# Reading a minibinder interface on a SUKH-4 immunity protein

We began with a helical minibinder of 69 residues, modelled with its third helix lying across a SUKH-4 immunity protein from Streptomyces and its first helix touching one edge. Every structure here was model-generated, and every effect on binding was predicted from those models rather than measured.

The target: MRTFGDRDVLCISAAAAADQIIDENTRSTMYELGIPGQLGNALVVSSSIPHEGLVTLSEHYPYGGSPVASRSTGDYLWLASAVGGDVCLDGTTGGVFFVKPDYEPPVSRINTSLERFVECMFVIEREVLSEEVPNDPESYARLLNEIIGLTSATDSEAFPGDAMFWQQVIDSYLQELAG

The starting binder: MSRLAEIRKEVDDLIRLIRENDIDDEEVKELIREVKEALEGGDAQKAMNAYFKLKDEAGKVLREQKKAQ

Along the third helix, the binder's Phe52 rested on the target's strands and its Asp56 met a serine-rich loop. Farther along, its Arg63 formed a salt bridge with target Glu52. We will compare each candidate with the running best, initially this design.

## Q45F and N49V

Binder Gln45 hydrogen-bonded to target Ser172, and binder Asn49 lay against target Asn41. Replacing them with Q45F and N49V made the binder far less sticky in the prediction. No reliable pose emerged. Both polar groups had given way to hydrocarbon, but we cannot separate the substitutions.

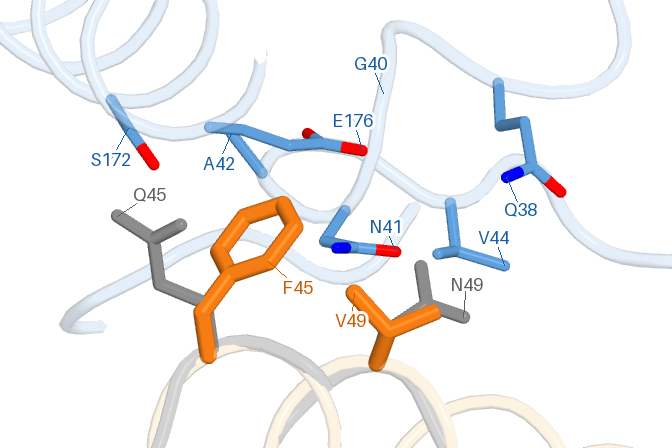
Q45F and N49V overlaid on the earlier pose near target Asn41 and Ser172, with old side chains gray, new ones orange and target residues blue. Only one of the repeated predictions is pictured each time, with dashes for its possible hydrogen bonds; the text goes by what most predictions agree on, which may be fewer bonds.

## I23Q

Ile23, in a binder loop, had no consistent contact with the target. As a result of I23Q, predicted affinity fell sharply, and the model could not place the binder with confidence. Contacts do not explain this; perhaps the isoleucine supported the binder's own fold.

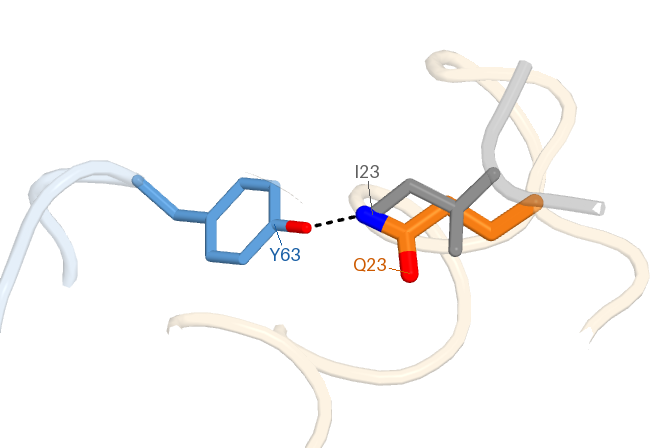
I23Q, shown with target Tyr63.

## L14K, N49Y, K60M and R63Y

These substitutions replaced the binder's Leu14, against target Tyr63; Asn49, against Asn41; Lys60, grazing Ser48 and Glu52; and Arg63, paired with Glu52. When all were made, computed binding went far down, with no dependable pose. Losing the salt bridge and putting a charge beside an aromatic ring were both possible costs.

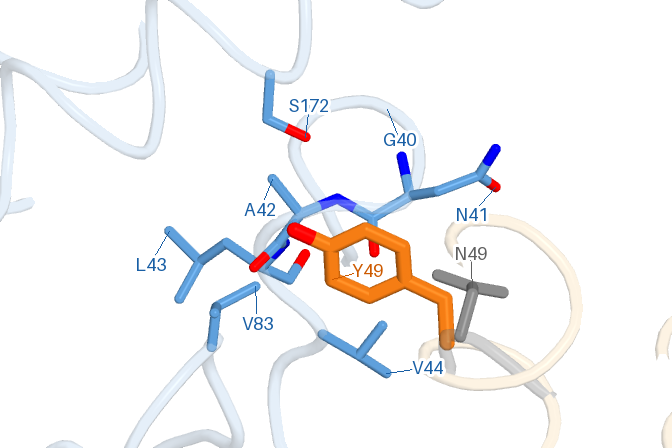
N49Y overlaid on the earlier pose near target Asn41 and Val44.

## D56I

Binder Asp56 lay against target Ser46 and Trp78 and hydrogen-bonded to Ser47, including its backbone. The complex bearing D56I was predicted to be far looser than with the running best. Its arrangement was uncertain, but isoleucine cannot accept side-chain hydrogen bonds, so the serine loop probably lost its partner.

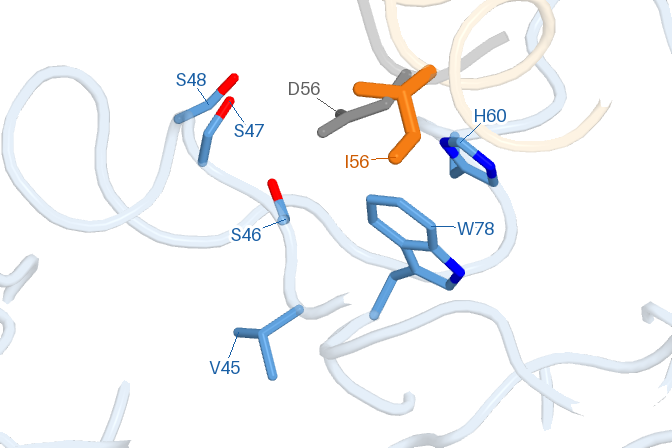
D56I beside target Ser46, Ser47 and Trp78.

## A58D

Binder Ala58 made no lasting target contact. A58D, within the binding helix, disfavored predicted binding and left the pose unresolved. Contacts offer no explanation, though aspartate generally suits a helix less well than alanine.

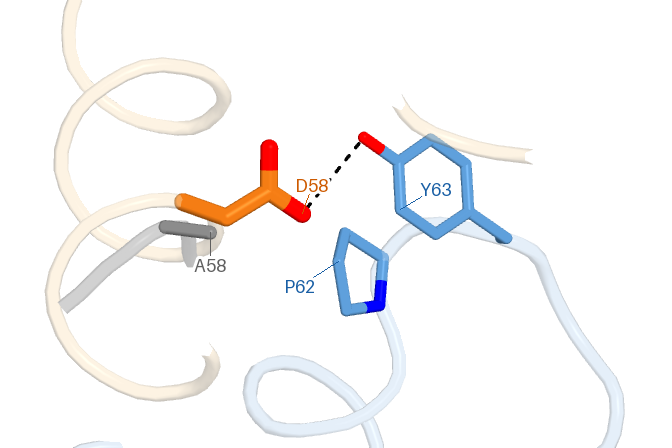
A58D near target Pro62 and Tyr63.

## M48I and F52T

The binder's Met48 rested on target Val83, and its Phe52 covered Val44, Ser81 and Ala82. M48I with F52T rendered the modelled binder much less sticky, without a trustworthy pose. Short, branched side chains may have left this patch poorly covered.

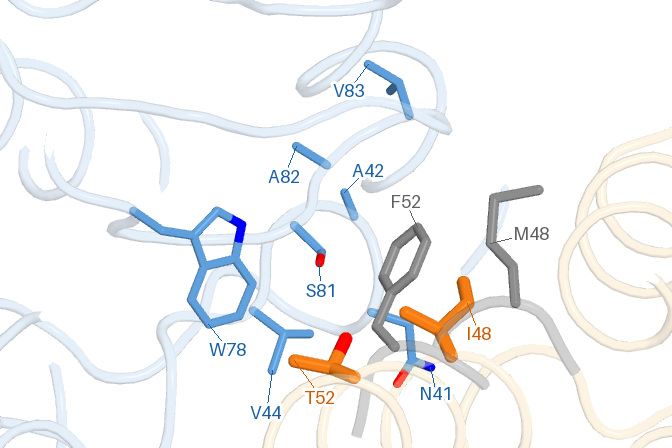
M48I and F52T by target Val44, Ser81, Ala82 and Val83.

## F52Y and R63K

This candidate altered the same binder Phe52, along with Arg63, which touched target Glu52 and Val55. With F52Y and R63K, predicted affinity decreased steeply, and no convincing pose was found. Both substitutions were conservative, although lysine keeps arginine's charge without its broad hydrogen-bonding group.

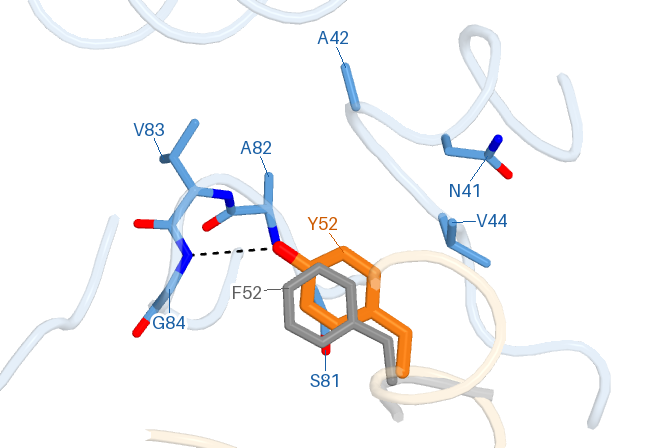
F52Y near target Val44, Val83 and Gly84.

## Q45Y and K60S

Here we return to binder Gln45, bonded to target Ser172, and Lys60, which only brushed Ser48 and Glu52. With Q45Y and K60S, computed binding went up, and this pair became the running best.

The new Tyr45 lay against target Asn41, Gln175 and Glu176 and hydrogen-bonded to Gln175, while binder Ser60 hydrogen-bonded to target Glu52. Either could have helped, since both offered a hydroxyl to a polar surface.

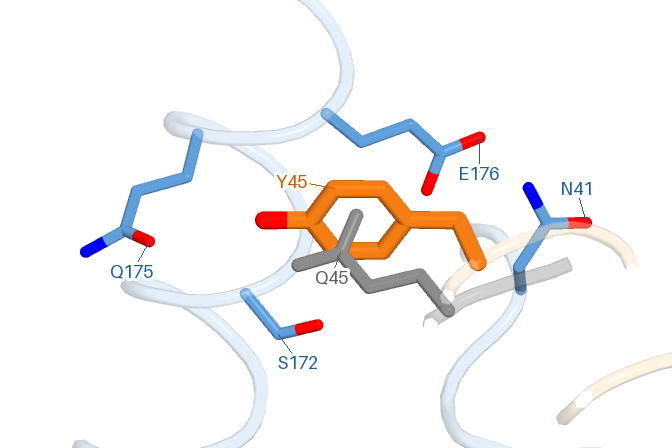
Q45Y among target Asn41, Gln175 and Glu176.

## M48Q

In that new background, binder Met48 touched target Ala42 and Val83. The complex bearing M48Q was predicted to be tighter, so the substitution was carried forward.

Gln48 kept the Val83 contact. Elsewhere, binder Asp56 gained a hydrogen bond to target Ser46, while Phe52 lost touch with Ala42. The benefit may have come from a small reseating of the helix.

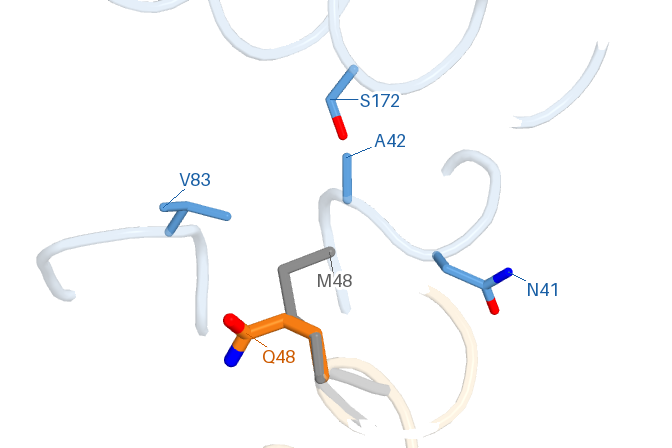
M48Q near target Ala42 and Val83.

## Y45H and A58W

Binder Tyr45 lay on target Asn41, Gln175 and Glu176, while Ala58 skimmed Tyr63. Together, Y45H and A58W strongly disfavored modelled binding.

His45 retained only Glu176, and Trp58 scarcely reached target His60. The binder's first helix left Tyr63 and picked up Val83, Gly84 and Asp102. This suggests that the binder had shifted, and that the new contacts did not repay the losses.

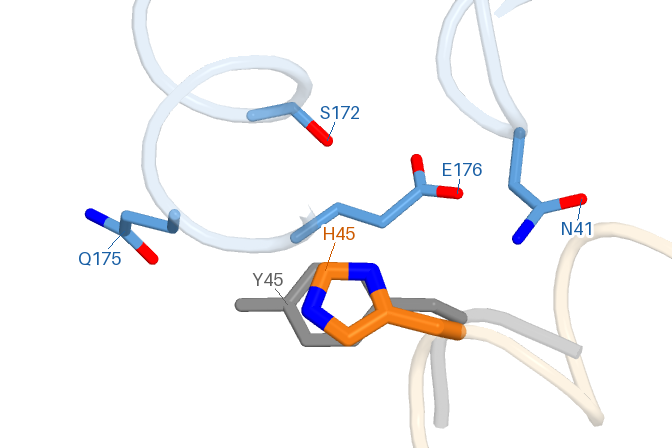
Y45H with target Asn41, Gln175 and Glu176.

## D56I and A58V

By now, binder Asp56 hydrogen-bonded to target Ser46, Ser47 and Ser48, and Ala58 still grazed Tyr63. D56I with A58V left the binder far less sticky in the model, with no secure placement. As with D56I alone, the missing carboxylate was a plausible cause.

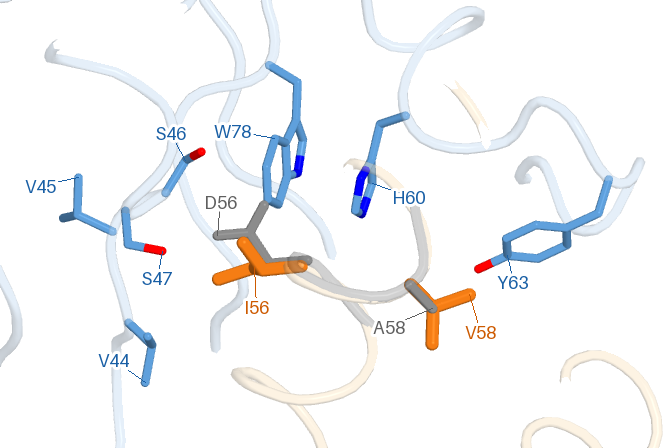
D56I and A58V with target Ser46, Ser47, Trp78 and Tyr63.

## L14Y, Q48E and D56E

The binder's Leu14 touched target Tyr63, its Gln48 touched Val83, and its Asp56 held the serine loop. After L14Y, Q48E and D56E, predicted affinity dropped heavily and the pose became uncertain. Glutamate may have been too long for the loop, but the other substitutions could also have been responsible.

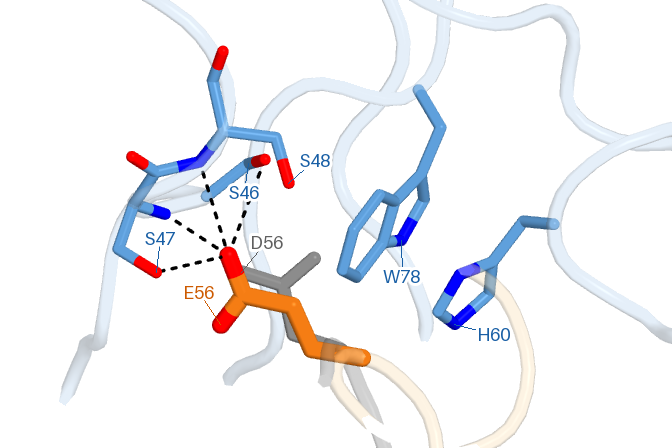
D56E beside target Ser46, Ser47 and Ser48.

## G59M

Binder Gly59 made only glancing contact with target His60, Pro62 and Tyr63. With G59M, computed binding stayed about where it was, and the running best stood.

Met59 settled on His60 and Pro62, and binder Lys53 gained a hydrogen bond to target Gln38. However, binder Leu14 lost Tyr63, and Lys55 lost a salt bridge with target Asp86. Gains and losses apparently cancelled.

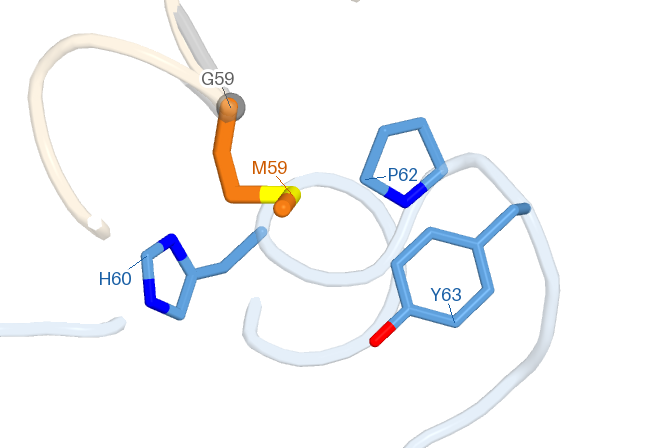
G59M beside target His60, Pro62 and Tyr63.

## F52Y, K55Q and G59M

Binder Phe52 covered target Val44 and Ser81 through Val83; Lys55 engaged His60, Tyr61 and Asp86; and Gly59 barely reached His60, Pro62 and Tyr63. The complex bearing F52Y, K55Q and G59M was predicted to be tighter, and all were kept.

Tyr52 still covered Val44, Ser81 and Ala82, and now hydrogen-bonded to the backbone of Val83 and Gly84. Gln55 retained only His60, and Met59 lay on His60 and Pro62. Since G59M alone had been neutral, the tyrosine hydroxyl is an appealing explanation, though it was never isolated. The earlier setback with F52Y may therefore have reflected R63K or the different background.

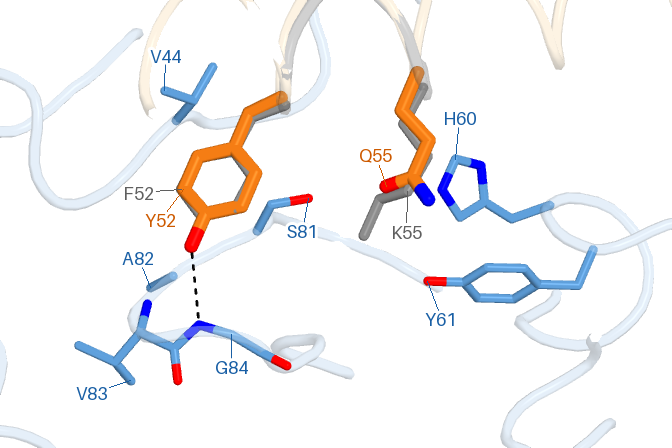
F52Y and K55Q with target His60, Tyr61, Val83 and Gly84.

## L17I, N21E, N49G and L62Y

At this stage, binder Leu17 and Asn21 had no stable target contacts, Asn49 hydrogen-bonded to target Asn41, and Leu62 touched Pro62. L17I, N21E, N49G and L62Y together favored predicted binding and gave the next running best.

Ile17, Glu21 and Tyr62 all gathered against target Tyr63, with Glu21 hydrogen-bonding to it. Gly49 hardly touched the target, but binder Gln48 now bonded to the backbone of Asn41. Surrounding the tyrosine probably helped, and glycine may have made room near Asn41.

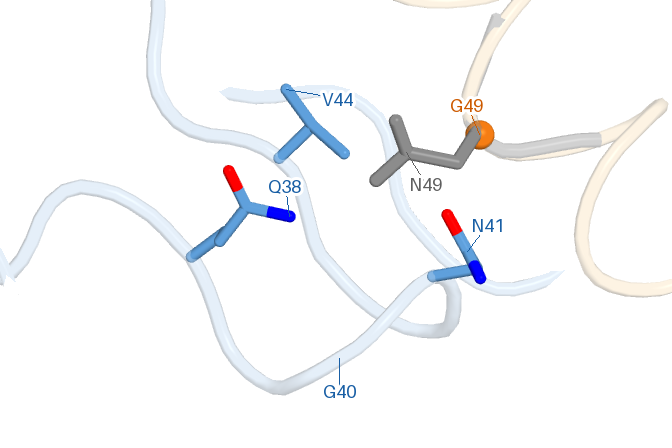
N49G near target Asn41 and Val44.

## Y45V, K53A and D56F

Binder Tyr45 rested on target Gln175 and Glu176, Lys53 on Val44, and Asp56 on the serine loop and Trp78. Y45V, K53A and D56F made the modelled binder far less sticky, with no credible pose. Phenylalanine could not replace the aspartate's hydrogen bonds, and the smaller residues may also have given up contact area.

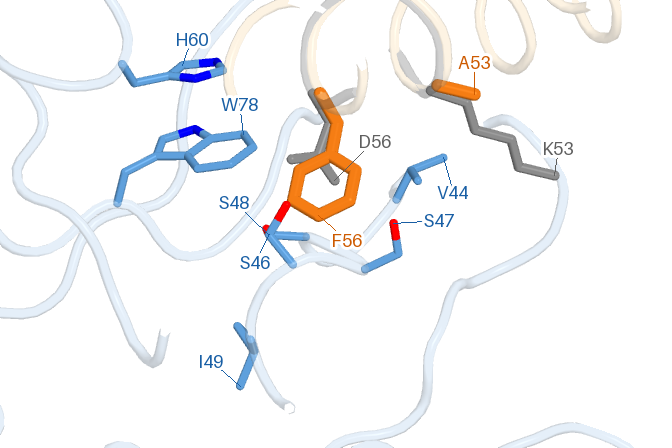
D56F and K53A overlaid on the earlier pose near target Val44, Ser46, Ser47 and Trp78.

## What this target wants

The overall best carried L17I, N21E, Q45Y, M48Q, N49G, F52Y, K55Q, G59M, K60S and L62Y. It was predicted to bind far better than the start, through a confidently modelled interface.

Its sequence: MSRLAEIRKEVDDLIRIIREEDIDDEEVKELIREVKEALEGGDAYKAQGAYYKLQDEAMSVYREQKKAQ

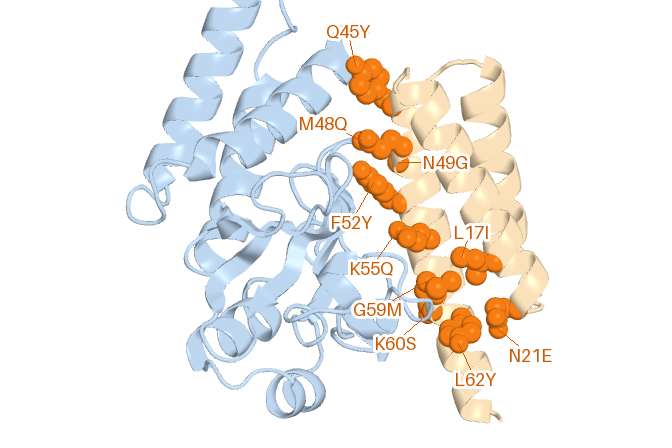
The final complex, with the target pale blue, the binder pale orange and side chains differing from the start as orange spheres.

The predictions favored aspartate at binder position 56, facing target Ser46 through Ser48. They favored tyrosine at 52, covering the strands while bonding to backbone, and at 45, against Gln175 and Glu176. Glutamine suited 48, near Asn41, while Ser60 and Arg63 supplied polar partners for target Glu52. Around target Pro62 and Tyr63, the best design combined nonpolar and aromatic packing from Ile17, Met59 and Tyr62 with a hydrogen bond from Glu21. Most of these preferences came from grouped substitutions, so individual credit remained uncertain.

The predictions argued against replacing binder Asp56 or Arg63, shrinking the rings at 45 and 52, or disturbing Ile23 and Ala58, which mattered despite having little or no target contact.